# Side-chain changes in a nanobody designed against ribonuclease HII

The starting design is a 126-residue nanobody modelled against ribonuclease HII from Verrucomicrobiota. Residues are numbered sequentially along each chain, without an antibody numbering scheme. All structures are computed, and every effect comes from comparing predicted interfaces rather than from measurement.

Target: MDRFEFEREHYAGEYKRLAGVDEAGRGPLAGPVVAAAVVLPSNWYTNGVPESLAKLDDSKRLTEKVREELYKIICSNADIDKGIAVIDNEVIDEVNILQATYRAMNEALGGLSKPATYALVDGRPVSSLSLPHSAIVKGDSKSYSIGAASILAKVTRDRLMVEYDQKYPEYGFAAHKGYGTQAHLAAINKQGACPIHRMSFAPLSNMQGELFS

Starting design: DVQLVESGGGLVQAGGSLRLSCAASGFTFFTTNMYWGRQAPGKGREWVSGIAFYGPKTAYASSVKGRFTISRDNAKNTLYLQMNNLKPEDTALYYCVKPKRSGSLNRENEDDFDYWGQGTQVTVSS

The binder sits across a target strand and its neighbouring helices. In CDR1, F30 and T31 rest on the target's L160, with F30 also reaching E163. In CDR2, F53 lies against target I84 and T156, Y54 along K82 to I84, and P56 against S76, while K57 forms a salt bridge with D81. In CDR3, S102 and S104 make backbone hydrogen bonds to target E107 and G110, and R101 lies near the like charge of the target's R103.

Each round alters the binder in the reference, the best design so far.

## 1. K57G + S102G + N109G

In the K57G + S102G + N109G variant, predicted recognition of the target is much poorer than in the reference. Glycine at 57 gives up the salt bridge to target D81 and hydrogen bonds to the backbone of K82 and G111. G102 loses its packing on target A85 and its bond to E107, and the binder's S104 releases G110. Position 109 has no steady contact either way. New packing of binder T28 on target L160 apparently cannot offset these losses.

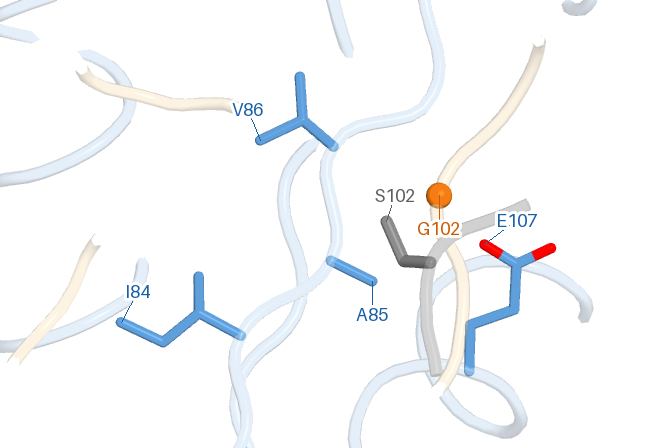
S102G near target A85, V86 and E107, with the old side chain gray, the new one orange and target residues blue. Each close-up shows one of several predicted models, with close polar atoms joined by dashes; the text follows the consensus of the predictions, so the two can differ.

## 2. T31Q + Y54T + S102I

With the reference as the baseline, T31Q + Y54T + S102I sharply lowers predicted affinity. The variant has no reliable placement, so only its former contacts can guide interpretation. Threonine may be too small to replace the ring of Y54 along target K82 to I84, but the longer, polar glutamine near L160 or the branched isoleucine near A85 could also contribute.

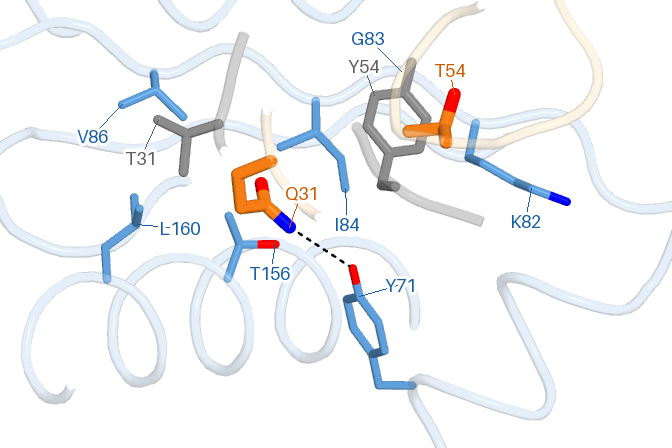
Y54T and T31Q beside target K82, I84 and L160.

## 3. G55Y + K57Y + S102Y

G55Y + K57Y + S102Y is predicted to improve binding over the reference. Where glycine only grazed target C75, Y55 covers C75 and S76. Y57 trades the salt bridge for packing on target C75 and K82, with hydrogen bonds to K82 and the C75 backbone. Y102 keeps the backbone bond to target E107 and extends its packing from A85 to V86 and E107.

Elsewhere, binder F30 reaches target Y164 and T31 reaches V86, while Y54 leaves K82 and G83 and bonds to Y71 through its backbone. The broad rings plausibly bury more surface, although their contributions cannot be separated. All three are carried forward in the new reference.

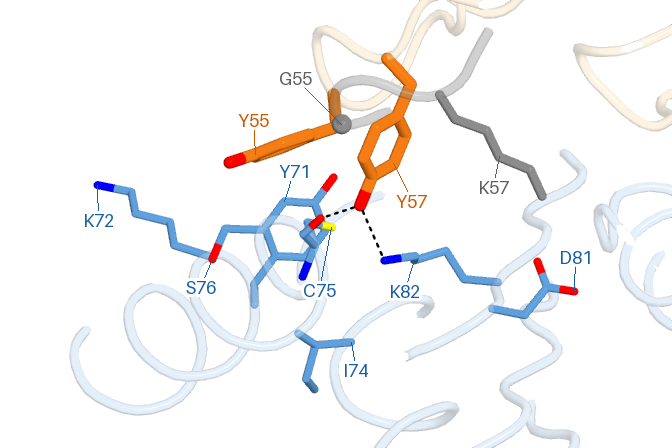
K57Y and G55Y beside target C75, S76, D81 and K82.

## 4. Y57G + R101G + Y102G

Recognition by the Y57G + R101G + Y102G variant is predicted to fall far below that of the reference. G57 has no lasting contact, and binder Y55 slips off target S76. R101 and Y102 both lay against target E107, which the glycines only brush, and the packing on A85 and V86 disappears. Lost surface and more flexible loops are likely causes.

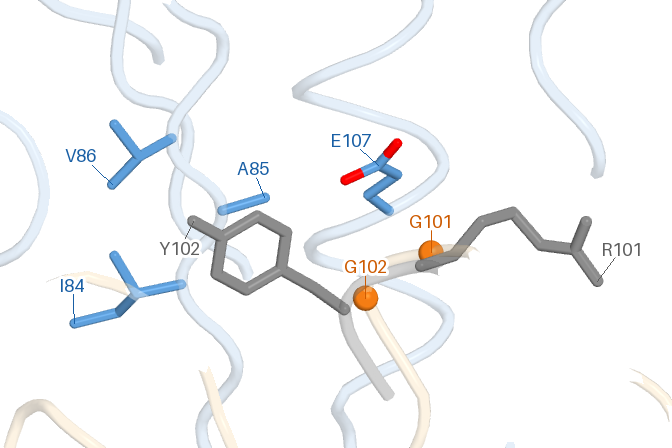
Y102G and R101G beside target A85, V86 and E107.

## 5. F53I + R101K + G103L

Relative to the reference, F53I + R101K + G103L greatly reduces expected affinity, leaving the binding position uncertain. F53 rested on target I84, V86 and T156, a largely nonpolar patch that isoleucine may cover less fully than a flat ring. Lysine keeps the charge of R101 but alters the shape that met target E107, and leucine adds bulk near G110 and G111.

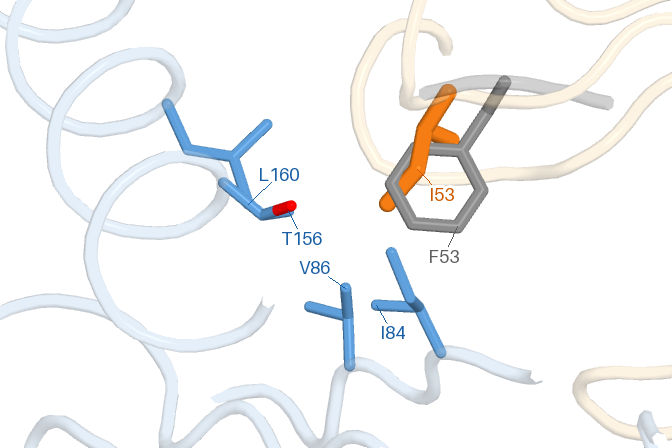
F53I among target I84, V86, T156 and L160.

## 6. F53N + Y54W + R101H

F53N + Y54W + R101H is expected to impair binding severely. No dependable arrangement emerges. Asparagine is a small, polar replacement for the ring that lay on target I84 and V86. Tryptophan enlarges the side chain beside I84, and histidine lacks the reach and steady charge of arginine near E107. The loss cannot be assigned to any one of them.

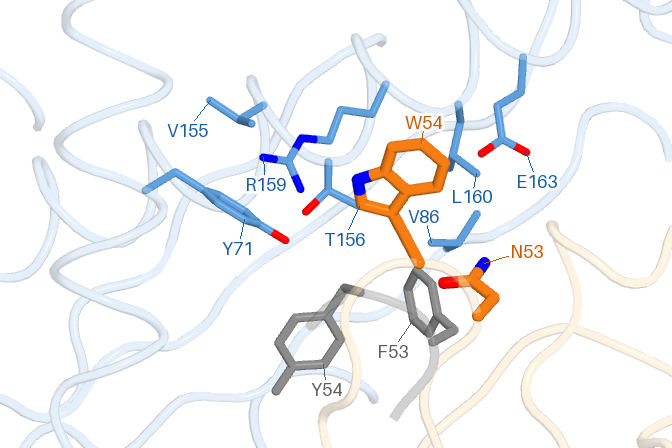
Y54W and F53N with target Y71, V86, T156 and L160.

## 7. T28W + F30M + F53S

In the T28W + F30M + F53S variant, modelled recognition is far weaker than in the reference, and the complex is poorly defined. Two rings go at once: F30 from target L160, E163 and Y164, and F53 from the adjoining patch. Flexible methionine and small serine may fill these sites poorly. T28 only skimmed target Y164, so its contacts say little about tryptophan there.

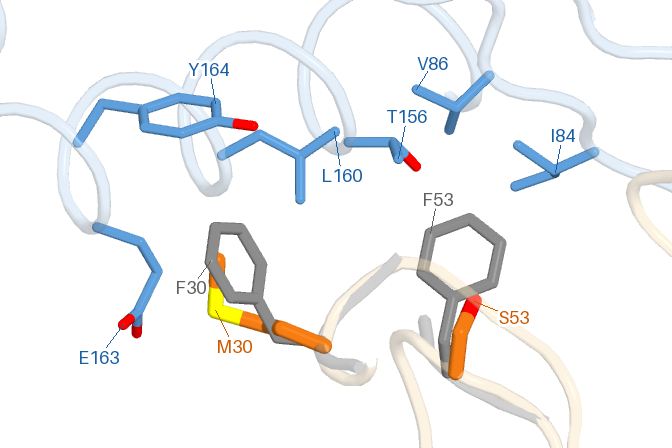
F30M and F53S, laid onto the earlier design's pose, near target I84, V86, L160 and Y164.

## 8. Y54F + Y102E + G103A

Against the reference, Y54F + Y102E + G103A lowers predicted affinity substantially. F54 retains the backbone bond to target Y71 and packing on I84, and adds C75. E102 keeps A85 and the backbone bond to E107, but no longer packs on V86 or E107, whose negative charge may repel it. A103, like glycine, scarcely meets the target. The unchanged binder Y57 also loses its hydrogen bonds and its packing on C75.

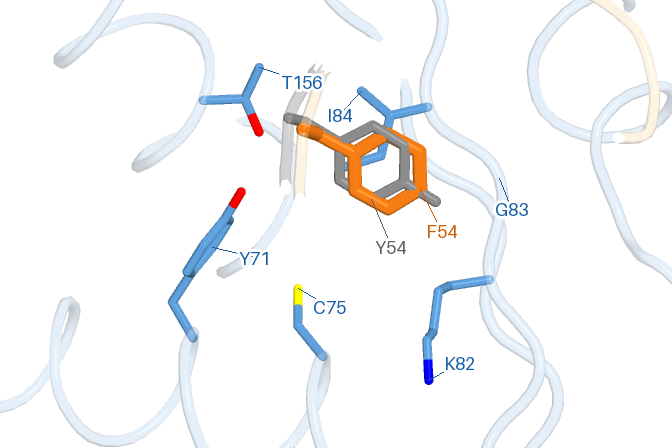
Y54F beside target Y71, C75 and I84.

## 9. Y55L + Y102V + G103Y

Y55L + Y102V + G103Y is predicted to weaken binding greatly. The binder cannot be placed with confidence. Leucine and valine are hydrophobic, but may not match the area that the tyrosines covered on target C75 and S76 and on A85, V86 and E107. The new ring at 103 might also crowd target G110 and G111.

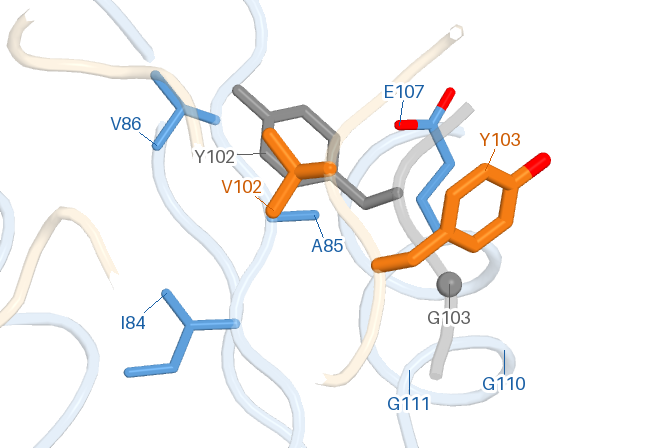
Y102V and G103Y near target A85, V86, E107, G110 and G111.

## 10. T28S + Y55I + Y57F

The T28S + Y55I + Y57F variant is predicted to recognize the target much less well than the reference, with no trustworthy binding geometry. Binder position 28 is peripheral, which points toward CDR2. There, branched isoleucine replaces the ring over target C75 and S76, and phenylalanine removes the hydroxyl available for hydrogen bonding at 57. Their separate effects are unresolved.

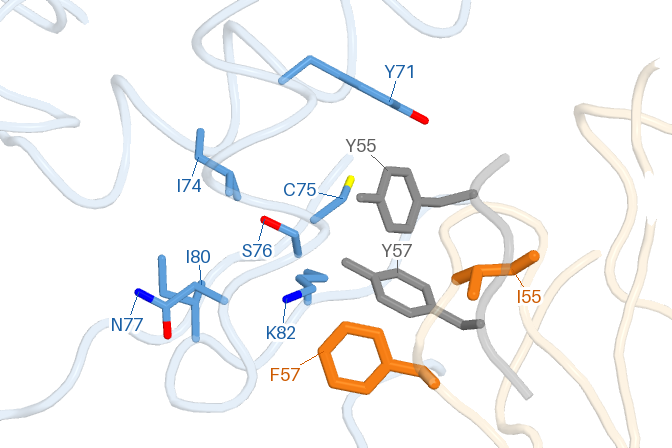
Y57F and Y55I beside target C75, S76 and K82.

## 11. Y54D + Y57D + G103Y

Taking the reference as the baseline, Y54D + Y57D + G103Y cuts computed affinity steeply. No convincing complex forms. The aspartates replace rings that packed on target I84, C75 and K82, and burying their charges would probably be costly despite the nearby lysine. Tyrosine at 103 again adds bulk where glycine made little contact.

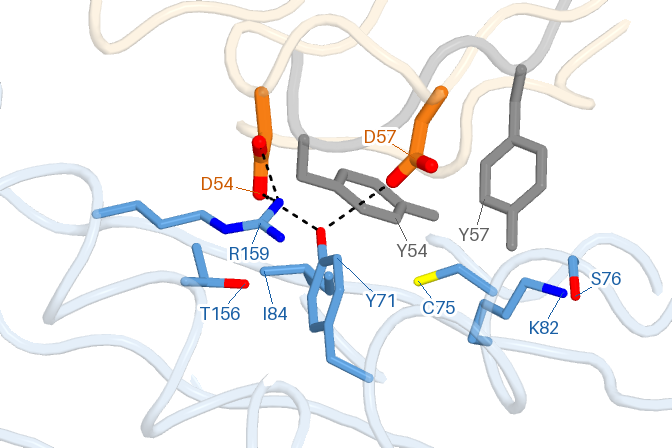
Y54D and Y57D near target Y71, C75, K82 and I84.

## 12. Y54W + Y57L + G103H

Y54W + Y57L + G103H is expected to strengthen binding relative to the reference. W54 keeps the backbone bond to target Y71 and spreads its packing from I84 to C75 and K82, the residues previously covered by binder Y57. L57 gives up the hydrogen bonds and only grazes C75, while binder Y55 gains target Y71. H103 remains marginal beside target G110 and G111.

The larger indole seems to take over the packing role of position 57, though no variant isolates it. Its presence in round 6 shows that it is not sufficient in every context. All three changes enter the reference.

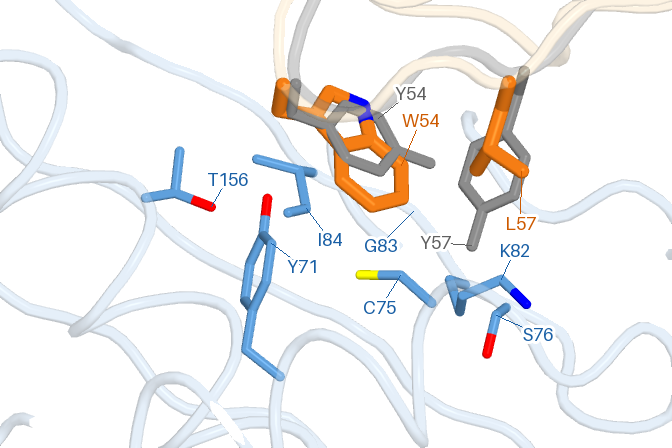
Y54W and Y57L beside target Y71, C75, K82 and I84.

## 13. F30S + F53Y + R101E

In the F30S + F53Y + R101E variant, expected recognition is far poorer than in the reference, and the binder's orientation is unresolved. Serine removes the ring from target L160, E163 and Y164. Tyrosine brings a hydroxyl to the largely nonpolar site at I84, V86, T156 and L160, and glutamate sets a like charge near target E107. Each is a plausible liability.

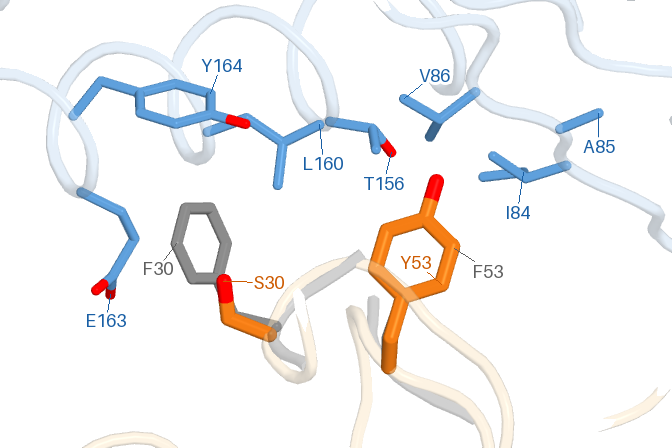
F53Y and F30S, laid onto the earlier design's pose, near target I84, V86, L160 and Y164.

## 14. F30Y + W54F + S104N

Compared with the reference, F30Y + W54F + S104N brings a large drop in predicted affinity and no credible placement. Phenylalanine may not span target C75, K82 and I84 as tryptophan did, particularly with leucine at binder position 57. Y30 adds a hydroxyl near target L160 and E163, and S104 had only faint contact with G110 to S113. The contacts do not fully explain so large a loss from such conservative changes.

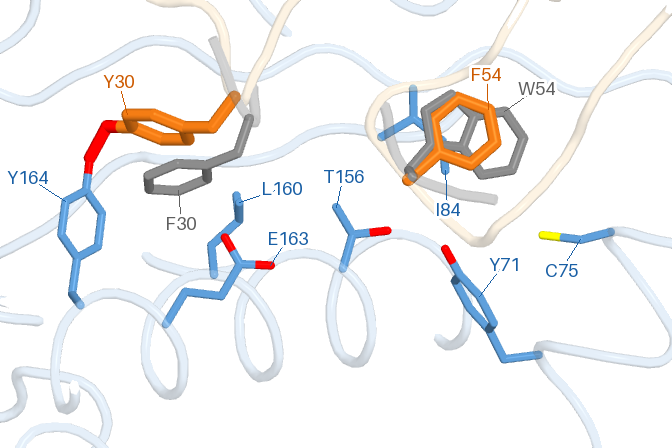
W54F and F30Y with target C75, I84, L160 and Y164.

## 15. F30I + Y55T + Y102R

F30I + Y55T + Y102R is predicted to impair binding heavily. The model finds no assured position for the binder. Three rings are removed: F30 from the target's L160 helix, Y55 from Y71, C75 and S76, and Y102 from A85, V86 and E107, along with its hydrogen bond to the V86 backbone. Arginine could in principle pair with E107, but apparently does not compensate.

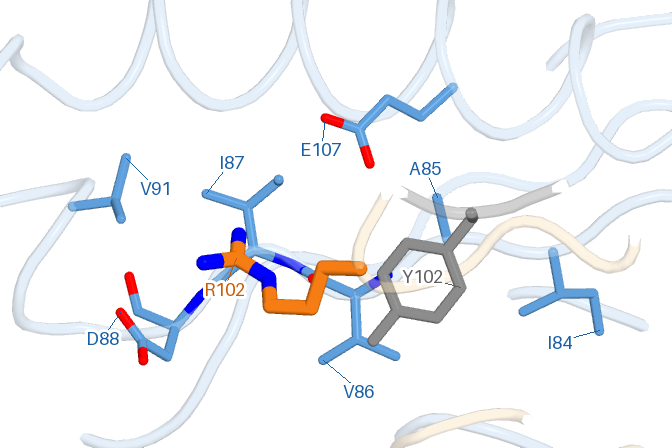
Y102R, laid onto the earlier design's pose, beside target A85, V86 and E107.

## The resulting design and what the target favors

The best design overall comes from round 12 and differs from the start by Y54W + G55Y + K57L + S102Y + G103H. It is predicted to bind far better than the starting design, with a confidently modelled interface.

Final design: DVQLVESGGGLVQAGGSLRLSCAASGFTFFTTNMYWGRQAPGKGREWVSGIAFWYPLTAYASSVKGRFTISRDNAKNTLYLQMNNLKPEDTALYYCVKPKRYHSLNRENEDDFDYWGQGTQVTVSS

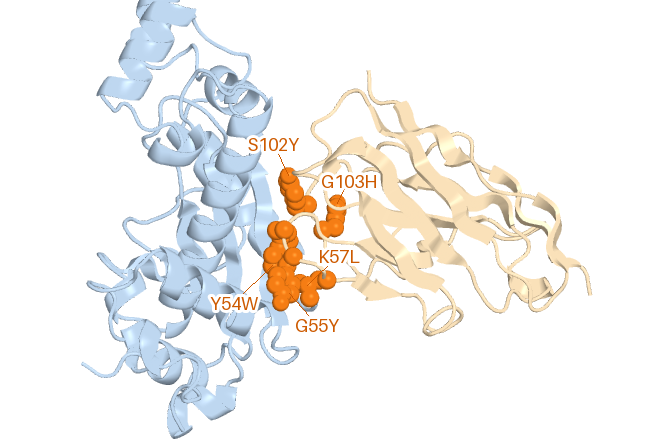
The final complex, with the target pale blue, the binder pale orange and side chains that differ from the start as orange spheres.

The predictions favor broad aromatic coverage of the target's strand and flanking helices, although grouped changes leave individual preferences tentative. Phenylalanine suits binder positions 30 and 53, the first on target L160, E163 and Y164 and the second on I84, V86, T156 and L160, with T31 alongside. Every variant that replaces either ring loses a reliable placement.

In CDR2, the favored pair is W54 across target C75, K82 and I84, with Y55 on Y71, C75 and S76. In that setting, position 57 can be leucine and needs no salt bridge. In CDR3, the models favor Y102 on target A85, V86 and E107, with its hydrogen bonds to V86 and E107, and R101 against E107. Histidine is accommodated at 103 but makes little contact.

The predictions argue against exchanging the rings at 30, 53, 54, 55 and 102 for small or aliphatic side chains, stripping contact positions to glycine, or placing acidic residues near target E107 or the surface around C75 and I84.